Designing a minibinder for a Nitrosospira protein-tyrosine-phosphatase

The starting design is a 79-residue minibinder whose three helices lie against a mainly helical region near the N-terminus of its target, a protein-tyrosine-phosphatase from an unclassified Nitrosospira.

Target sequence: MRQFLAPINRRFGTYRGLIRLGLAHAEYRSGRLRPFMRHDLGHVNRLVFVCQGNICRSSFADHLARSLGIPSVSFGLATTTGMRADPTAMKTSLQFGVNLKSHQVTDIGDFQFHGGDLLLAMEIRQARKLISLSLPDEVHVGLLGSWSKPRRLHIHDPFSLSDDYFVTCFQVIETAVKQLCAEYAAAKGMEIKVDV

Starting design: DEDDEEFYEIFLAFLKAFGITGFSEKAAQKIAQKFLKLFEKFSKIISDADDEELDKEDDILLEFFRDFLRDEYRLYRRR

This is the structural model for those sequences.
Amino acid sequence: MRQFLAPINRRFGTYRGLIRLGLAHAEYRSGRLRPFMRHDLGHVNRLVFVCQGNICRSSFADHLARSLGIPSVSFGLATTTGMRADPTAMKTSLQFGVNLKSHQVTDIGDFQFHGGDLLLAMEIRQARKLISLSLPDEVHVGLLGSWSKPRRLHIHDPFSLSDDYFVTCFQVIETAVKQLCAEYAAAKGMEIKVDV
Amino acid sequence: DEDDEEFYEIFLAFLKAFGITGFSEKAAQKIAQKFLKLFEKFSKIISDADDEELDKEDDILLEFFRDFLRDEYRLYRRR
């Protein structure tokens, strides 16, 4: 049994999650993430949460944002439209007051972009993939983890990982979504309830 | 600054992952800055890499960072 890996796995998912986090913060400090870091939220009409499968990270973020009264949708970069959220994601989301039972997965091939969309990727690779797709004008890409507390510019995929990491991952997403939704509401002159 | 503290937490996680304990806080901060410089160099290389190769690169980087931190610890203990 690899006992010194358990704290790392709980906090970061895997050693790869830790390496990717370190690389992400190094890219940030070197200024290479600038295209993803600054957004005029007053010109955003809906939040679009994006991950690989749309069954864990983006499904939770999307339904959390909706519960705060913010217009949002979600999709996956490589998935199957019509699937349900992951069973562990469903269980974990209930601890955060979010019910994923009604969530239906959308693949990017079935997703319709709108002007004023802010696409919120979980990982730098996902953000770079999105901008490589020649997106419509006024569709912008950001990193959700830039709003988290503490900041985690790489939100590692919890799929098939421990229950403990699912909780850690959703805690990071919760802090990011609440902060982003508060900033969005302020920019749009809306009132929402956001716990600190 | 705050960005330095964010990376310092990541550095401390690497020390835990490799079972390295016993640096003074001053030594740990100094080594963390060296560690950050290595990450900055590798992040330029990785940002240009094909996604299919990234898993192999993660394994190579893990071994490199482990060796770097173990070497720094050996030098520190000789003081």
């Amino acid at each position: 049994m690899r006992q010194f890996l358990a704290p790392i796995n709980r906090r970061f998912g895997t050693y790869r999650g830790l390496i990717r986090l370190g690389l992400a913060h190094a890219e940030y400090r070197s200024g290479r993430l600038r295209p993803f870091m600054r957004h005029d939220l007053g010109h955003v009409n809906r939040l679009v949460f994006v991950c690989q499968g749309n069954i864990c990270r983006s499904s939770f973020a999307d339904h959390l944002a909706r519960s705060l009264g913010i217009p949002s949708v979600s999709f996956g970069l490589a998935t199957t439209t019509g699937m349900r959220a992951d069973p562990t994601a469903m269980k974990t989301s209930l601890q955060f007051g979010v019910n994923l039972k009604s969530h239906q997965v959308t693949d990017i091939g079935d997703f319709q972009f709108h002007g004023g969309d802010l696409l919120l990727a979980m990982e730098i690779r996902q953000a770079r993939k999105l901008i490589s797709l020649s997106l419509p004008d006024e569709v912008h890409v950001g990193l959700l983890g830039s709003w988290s507390k503490p900041r985690r510019l790489h939100i590692h995929d919890p799929f098939s990982l421990s229950d403990d990491y699912f909780v850690t991952c959703f805690q990071v997403i919760e802090t990011a979504v609440k902060q982003l939704c508060a900033e969005y509401a302020a920019a749009k002159g809306m009132e929402i309830k956001v716990d600190v | 600054d705050e960005d330095d503290e964010e990376f310092y937490e990541i550095f401390l996680a690497f020390l835990k992952a490799f079972g390295i304990t016993g640096f003074s806080e001053k030594a740990a901060q100094k080594i963390a800055q060296k560690f950050l410089k290595l990450f900055e160099k590798f992040s330029k290389i990785i940002s240009d890499a094909d996604d299919e190769e990234l898993d192999k690169e993660d394994d190579i980087l893990l071994e490199f960072f482990r060796d770097f931190l173990r070497d720094e610890y050996r030098l520190y203990r000789r003081r």

Helix 1 rests on the target's Leu18, Ile19, Leu21 and His25, helix 2 on its Leu23 and Ala26, and helix 3 on its Tyr15 and Ile19. Around these contacts, acidic binder residues pair with the target's Arg16, Arg20, Arg29 and Arg151. Every structure here, and every gain, loss or tie, is estimated by computation rather than measured. Each round makes substitutions in the working design, the best binder so far, and is compared with it.

1. Q: What does Leu36Ile/Asp55Arg/Asp59Tyr do to the starting design?

A: Predicted affinity falls sharply. In helix 3, Asp55 and Asp59 lose their salt bridges to the target's Arg20 and Arg16. Arg55 only grazes the target, and Tyr59 leans on the target's Tyr15 without the former hydrogen bond. Ile36 keeps helix 2's contact with the target's Arg29. Replacing acids beside arginines is a plausible cause, but the three substitutions cannot be separated. None is kept.

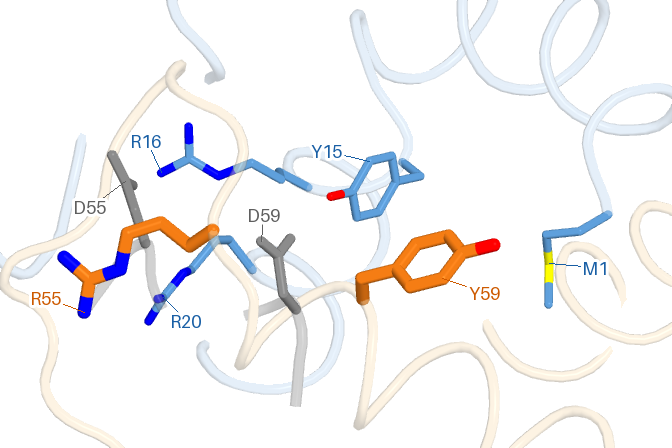
Asp55Arg/Asp59Tyr near the target's Tyr15, Arg16 and Arg20, with old side chains gray, new ones orange and target residues blue. Each close-up shows one of several predicted models, with close polar atoms joined by dashes; the text counts only contacts that most of the models share.

2. Q: How does Glu40Gln, in helix 2, compare?

A: It scores above the starting design. Gln40 still packs against the target's Ala26 and adds a hydrogen bond to its Ser30. An amide can both donate and accept hydrogen bonds, which may suit this spot better than a charged carboxylate. Gln40 enters the working design.

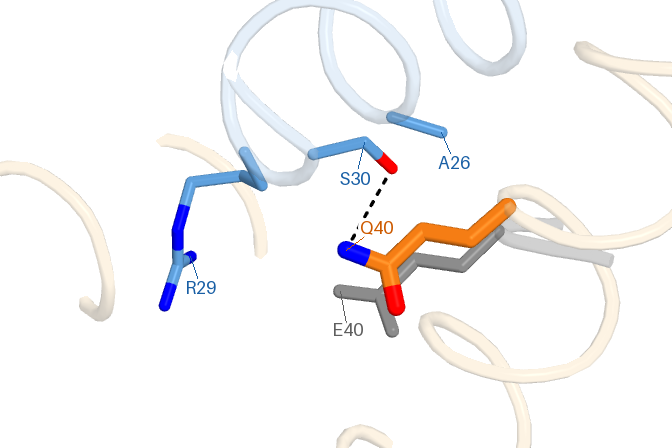
Glu40Gln with the target's Ala26, Arg29 and Ser30.

3. Q: What happens with Ala13Leu in helix 1?

A: The modelled interaction gets weaker. Ala13 touches the target's Phe12, whereas leucine meets its Leu18 instead. The larger side chain trades one nonpolar contact for another and perhaps fits less comfortably. Ala13 stays.

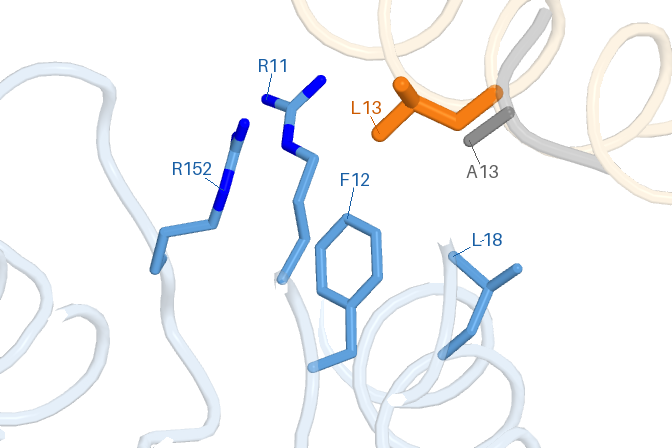
Ala13Leu with the target's Arg11, Phe12 and Leu18.

4. Q: And Ile10Glu, one turn earlier?

A: This variant is predicted to bind far worse. Ile10 nestles against the target's Leu21 and His25. With glutamate, the binder has no reliably predicted placement, so new contacts cannot be described. Burying a charge against a largely nonpolar surface is the likely problem, and Ile10 remains.

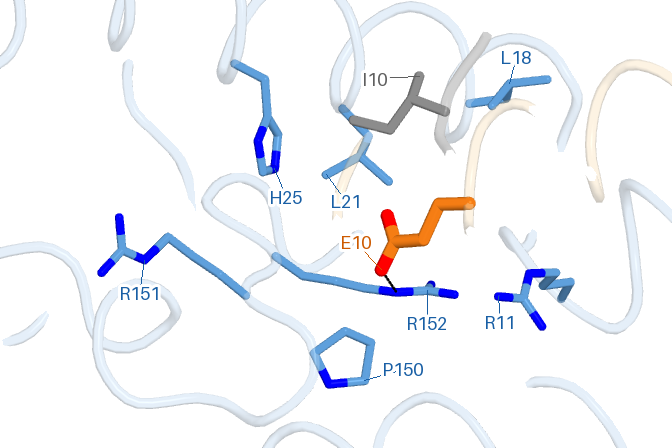
Ile10Glu with the target's Leu18, Leu21, His25 and Arg151.

5. Q: How does Leu61Tyr fare in helix 3?

A: Computed binding goes down. In the working design, Leu61 touches the target's Ile19 and Leu23, while tyrosine makes no consistent contact. Its rigid, polar-tipped ring may not fit the space leucine fills. Leu61 is retained.

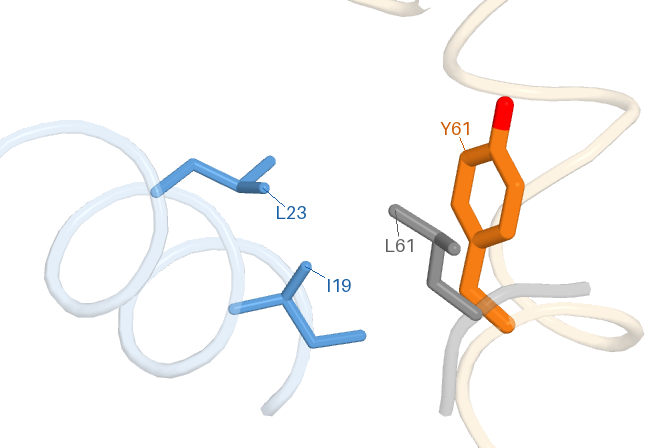
Leu61Tyr with the target's Ile19 and Leu23.

6. Q: What follows from Leu36His in helix 2?

A: The variant scores below the working design. Leu36 lies across the target's Ala26 and Arg29, but histidine reaches only Arg29, and the nearby hydrogen bond from Gln40 to the target's Ser30 disappears. A nonpolar side chain seems to seat this helix better, and Leu36 stays.

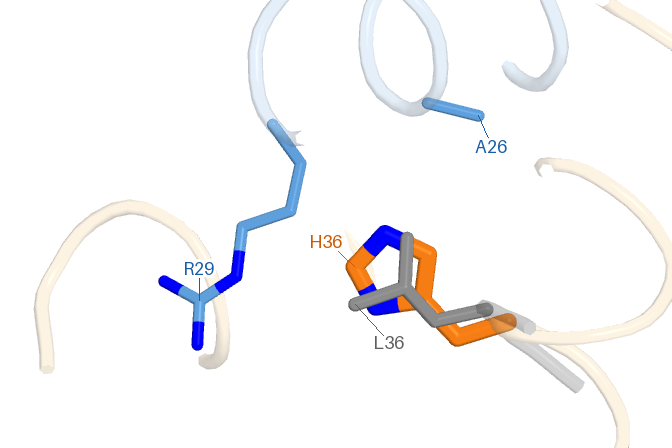
Leu36His with the target's Ala26 and Arg29.

7. Q: What does Leu62Trp do in helix 3?

A: Predicted affinity rises. Tryptophan preserves leucine's contacts with the target's Tyr15 and Ile19 and extends to its Leu5. The broad indole ring probably covers more nonpolar surface. Compare position 61: whether a ring helps can change from one residue to the next. Trp62 is carried forward.

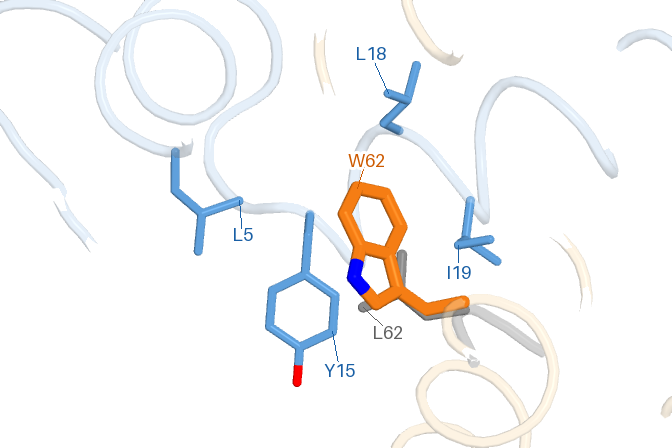
Leu62Trp with the target's Leu5, Tyr15, Leu18 and Ile19.

8. Q: What about Arg66Gly, farther along that helix?

A: Computed binding is essentially unchanged. Neither arginine nor glycine holds a lasting contact with the target, so the interface has little to lose. The working design keeps Arg66.

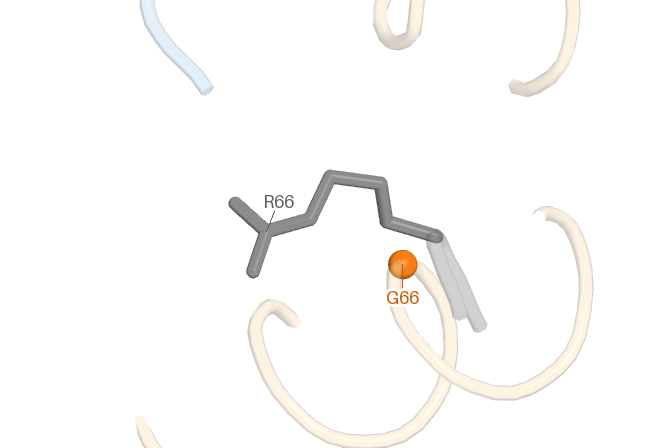
Arg66Gly, with no target residue close enough to be drawn.

9. Q: What comes of the charge reversal Lys16Glu in helix 1?

A: It scores about level with the working design. Lys16 has no stable partner on the target, while glutamate forms a salt bridge with the target's Arg11. Such pairs can add little when water competes for both charges, which may apply here. The substitution is not adopted.

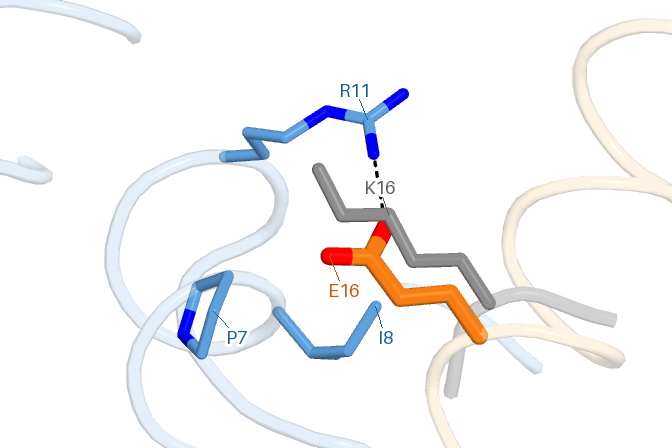
Lys16Glu with the target's Pro7, Ile8 and Arg11.

10. Q: How does Leu54Gln in helix 3 turn out?

A: Predicted affinity holds about steady. Both side chains lie against the target's Arg20 and Arg125, and glutamine adds a hydrogen bond to Arg125. That bond may merely offset the loss of leucine's nonpolar surface. Leu54 remains.

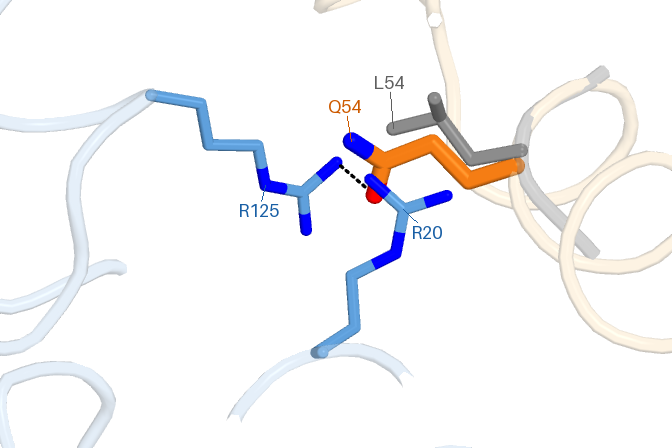
Leu54Gln with the target's Arg20 and Arg125.

11. Q: What is the effect of Lys44Phe/Leu54Phe/Asp58Asn?

A: The combination is predicted to bind worse. In helix 2, Phe44 packs on the target's Arg32 where lysine placed a like charge. In helix 3, Phe54 keeps leucine's partners, and Asn58 turns a salt bridge with the target's Arg20 into a hydrogen bond. These contacts do not clearly explain the drop, and no single substitution can be blamed. All are discarded.

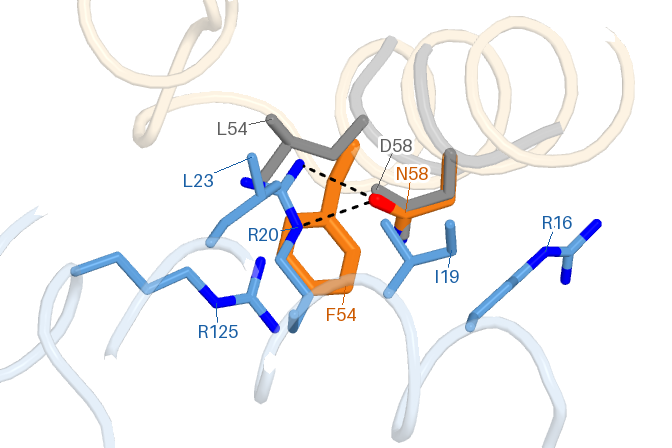
Asp58Asn/Leu54Phe with the target's Arg16, Ile19, Arg20 and Arg125.

12. Q: What is the effect of Glu2Arg/Asp58Leu/Arg66Gly?

A: The modelled interaction gets stronger. Leu58 gives up the salt bridge to the target's Arg20 but still packs against its Arg16, Ile19 and Arg20. Arginine has a nonpolar stem beneath its charged tip, so leucine could suit all these neighbours. At the start of helix 1, Arg2 brings a like charge near the target's Arg151, where Glu2 had no regular contact, and Gly66 has no steady partner. This round alone cannot assign credit. All three join the working design.

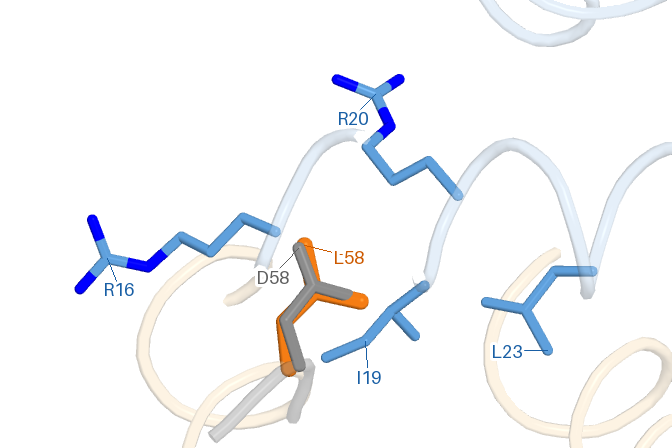
Asp58Leu with the target's Arg16, Ile19, Arg20 and Leu23.

13. Q: What happens when Arg2Glu restores the original residue?

A: Computed binding hardly moves, although the like-charge encounter with the target's Arg151 is gone. Since Arg66Gly alone was also neutral, Leu58 is the likeliest source of the previous gain, though it is never tested by itself. Arg2 stays.

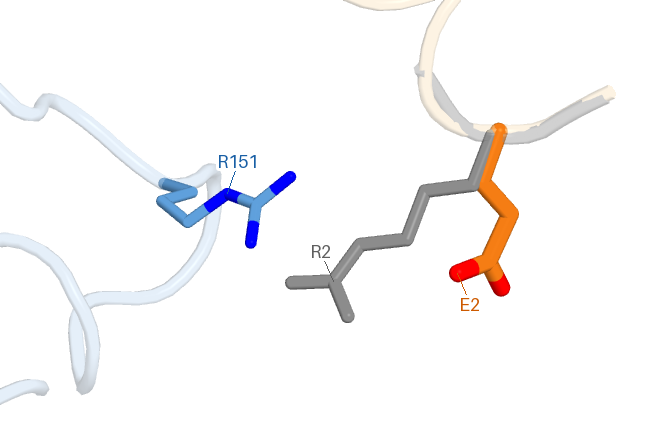
Arg2Glu with the target's Arg151.

14. Q: How does Asp4Tyr/Phe14Asn/Leu36Asp compare?

A: Predicted affinity falls. In helix 1, Tyr4 loses aspartate's salt bridge to the target's Arg29, and Asn14 touches the target's Leu18 but no longer its Ile19. Asp36 pairs with Arg29 yet, like histidine earlier, lets go of the target's Ala26, and Gln40 again loses its hydrogen bond. Reduced nonpolar packing may be responsible, but the effects are entangled. The set is dropped.

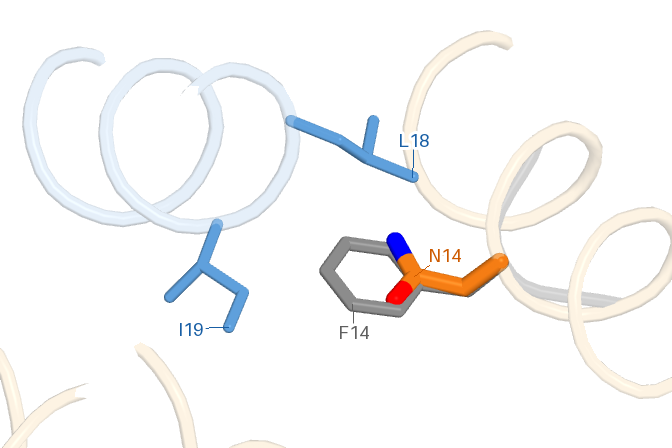
Phe14Asn with the target's Leu18 and Ile19.

15. Q: What does Asp3Ala/Ser43Ala/Asp55Glu do across the three helices?

A: The result scores about the same as the working design. Ala3 gives up a salt bridge to the target's Arg151 and a backbone hydrogen bond to its Arg29, but packs on its Tyr28 and Arg29. Ala43 keeps the target's Glu27 and loses its Leu23. Glu55 only brushes the target's Arg16, with which Asp55 forms a salt bridge. These lost contacts appear dispensable, unless opposing effects cancel. Nothing is adopted.

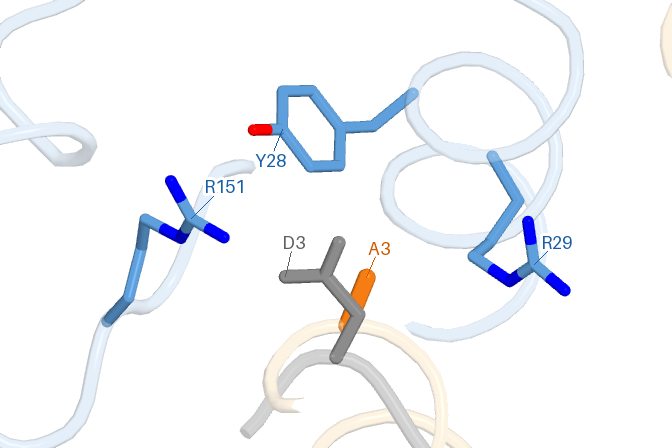
Asp3Ala with the target's Tyr28, Arg29 and Arg151.

16. Q: What does Asp4Gln do in helix 1?

A: The modelled interaction is about as strong as before. A salt bridge to the target's Arg29 becomes a glancing contact, suggesting that this pair contributes little and was not the main loss in round 14. Asp4 remains.

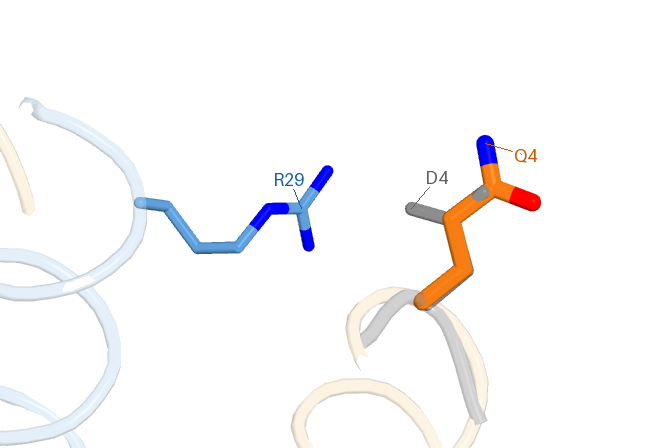
Asp4Gln with the target's Arg29.

The best design overall comes from round 12 and carries Glu2Arg/Glu40Gln/Asp58Leu/Leu62Trp/Arg66Gly. It is predicted to bind far better than the starting design, with a confidently modelled interface.

Final design: DRDDEEFYEIFLAFLKAFGITGFSEKAAQKIAQKFLKLFQKFSKIISDADDEELDKELDILWEFFGDFLRDEYRLYRRR

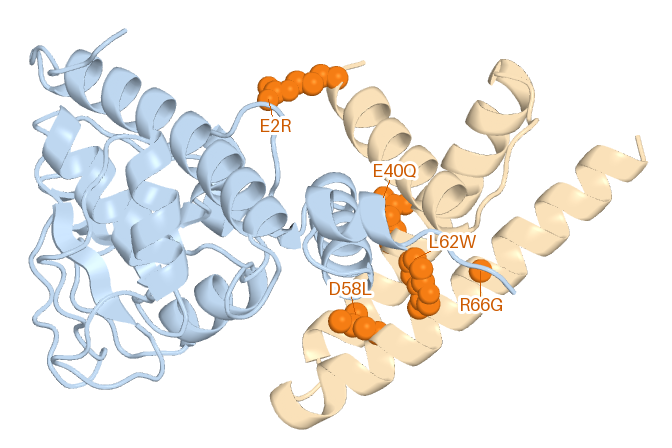
The whole final complex, with the target pale blue, the binder pale orange and the side chains that differ from the start as orange spheres.

For this target, the predictions favor well-fitted nonpolar packing. In helix 1, that means Ile10 against the target's Leu21 and His25, a small residue at 13, and probably Phe14 over the target's Leu18 and Ile19. In helix 2, they favor Leu36 across the target's Ala26 and Arg29, with a neutral amide at 40 reaching its Ser30. In helix 3, they favor leucine at 61, probably leucine at 58, and tryptophan at 62 spanning the target's Leu5, Tyr15 and Ile19.

The predictions argue against a charge at binder position 10, extra bulk at 13 or 61, and polar residues at 36. Replacing both acids at 55 and 59 near the target's Arg16 also looks risky, though that evidence comes from a combined change. Binder positions 2, 4, 16 and 66 tolerate the substitutions made singly there, and adding salt bridges simply because the target offers arginines is not expected to guarantee tighter binding.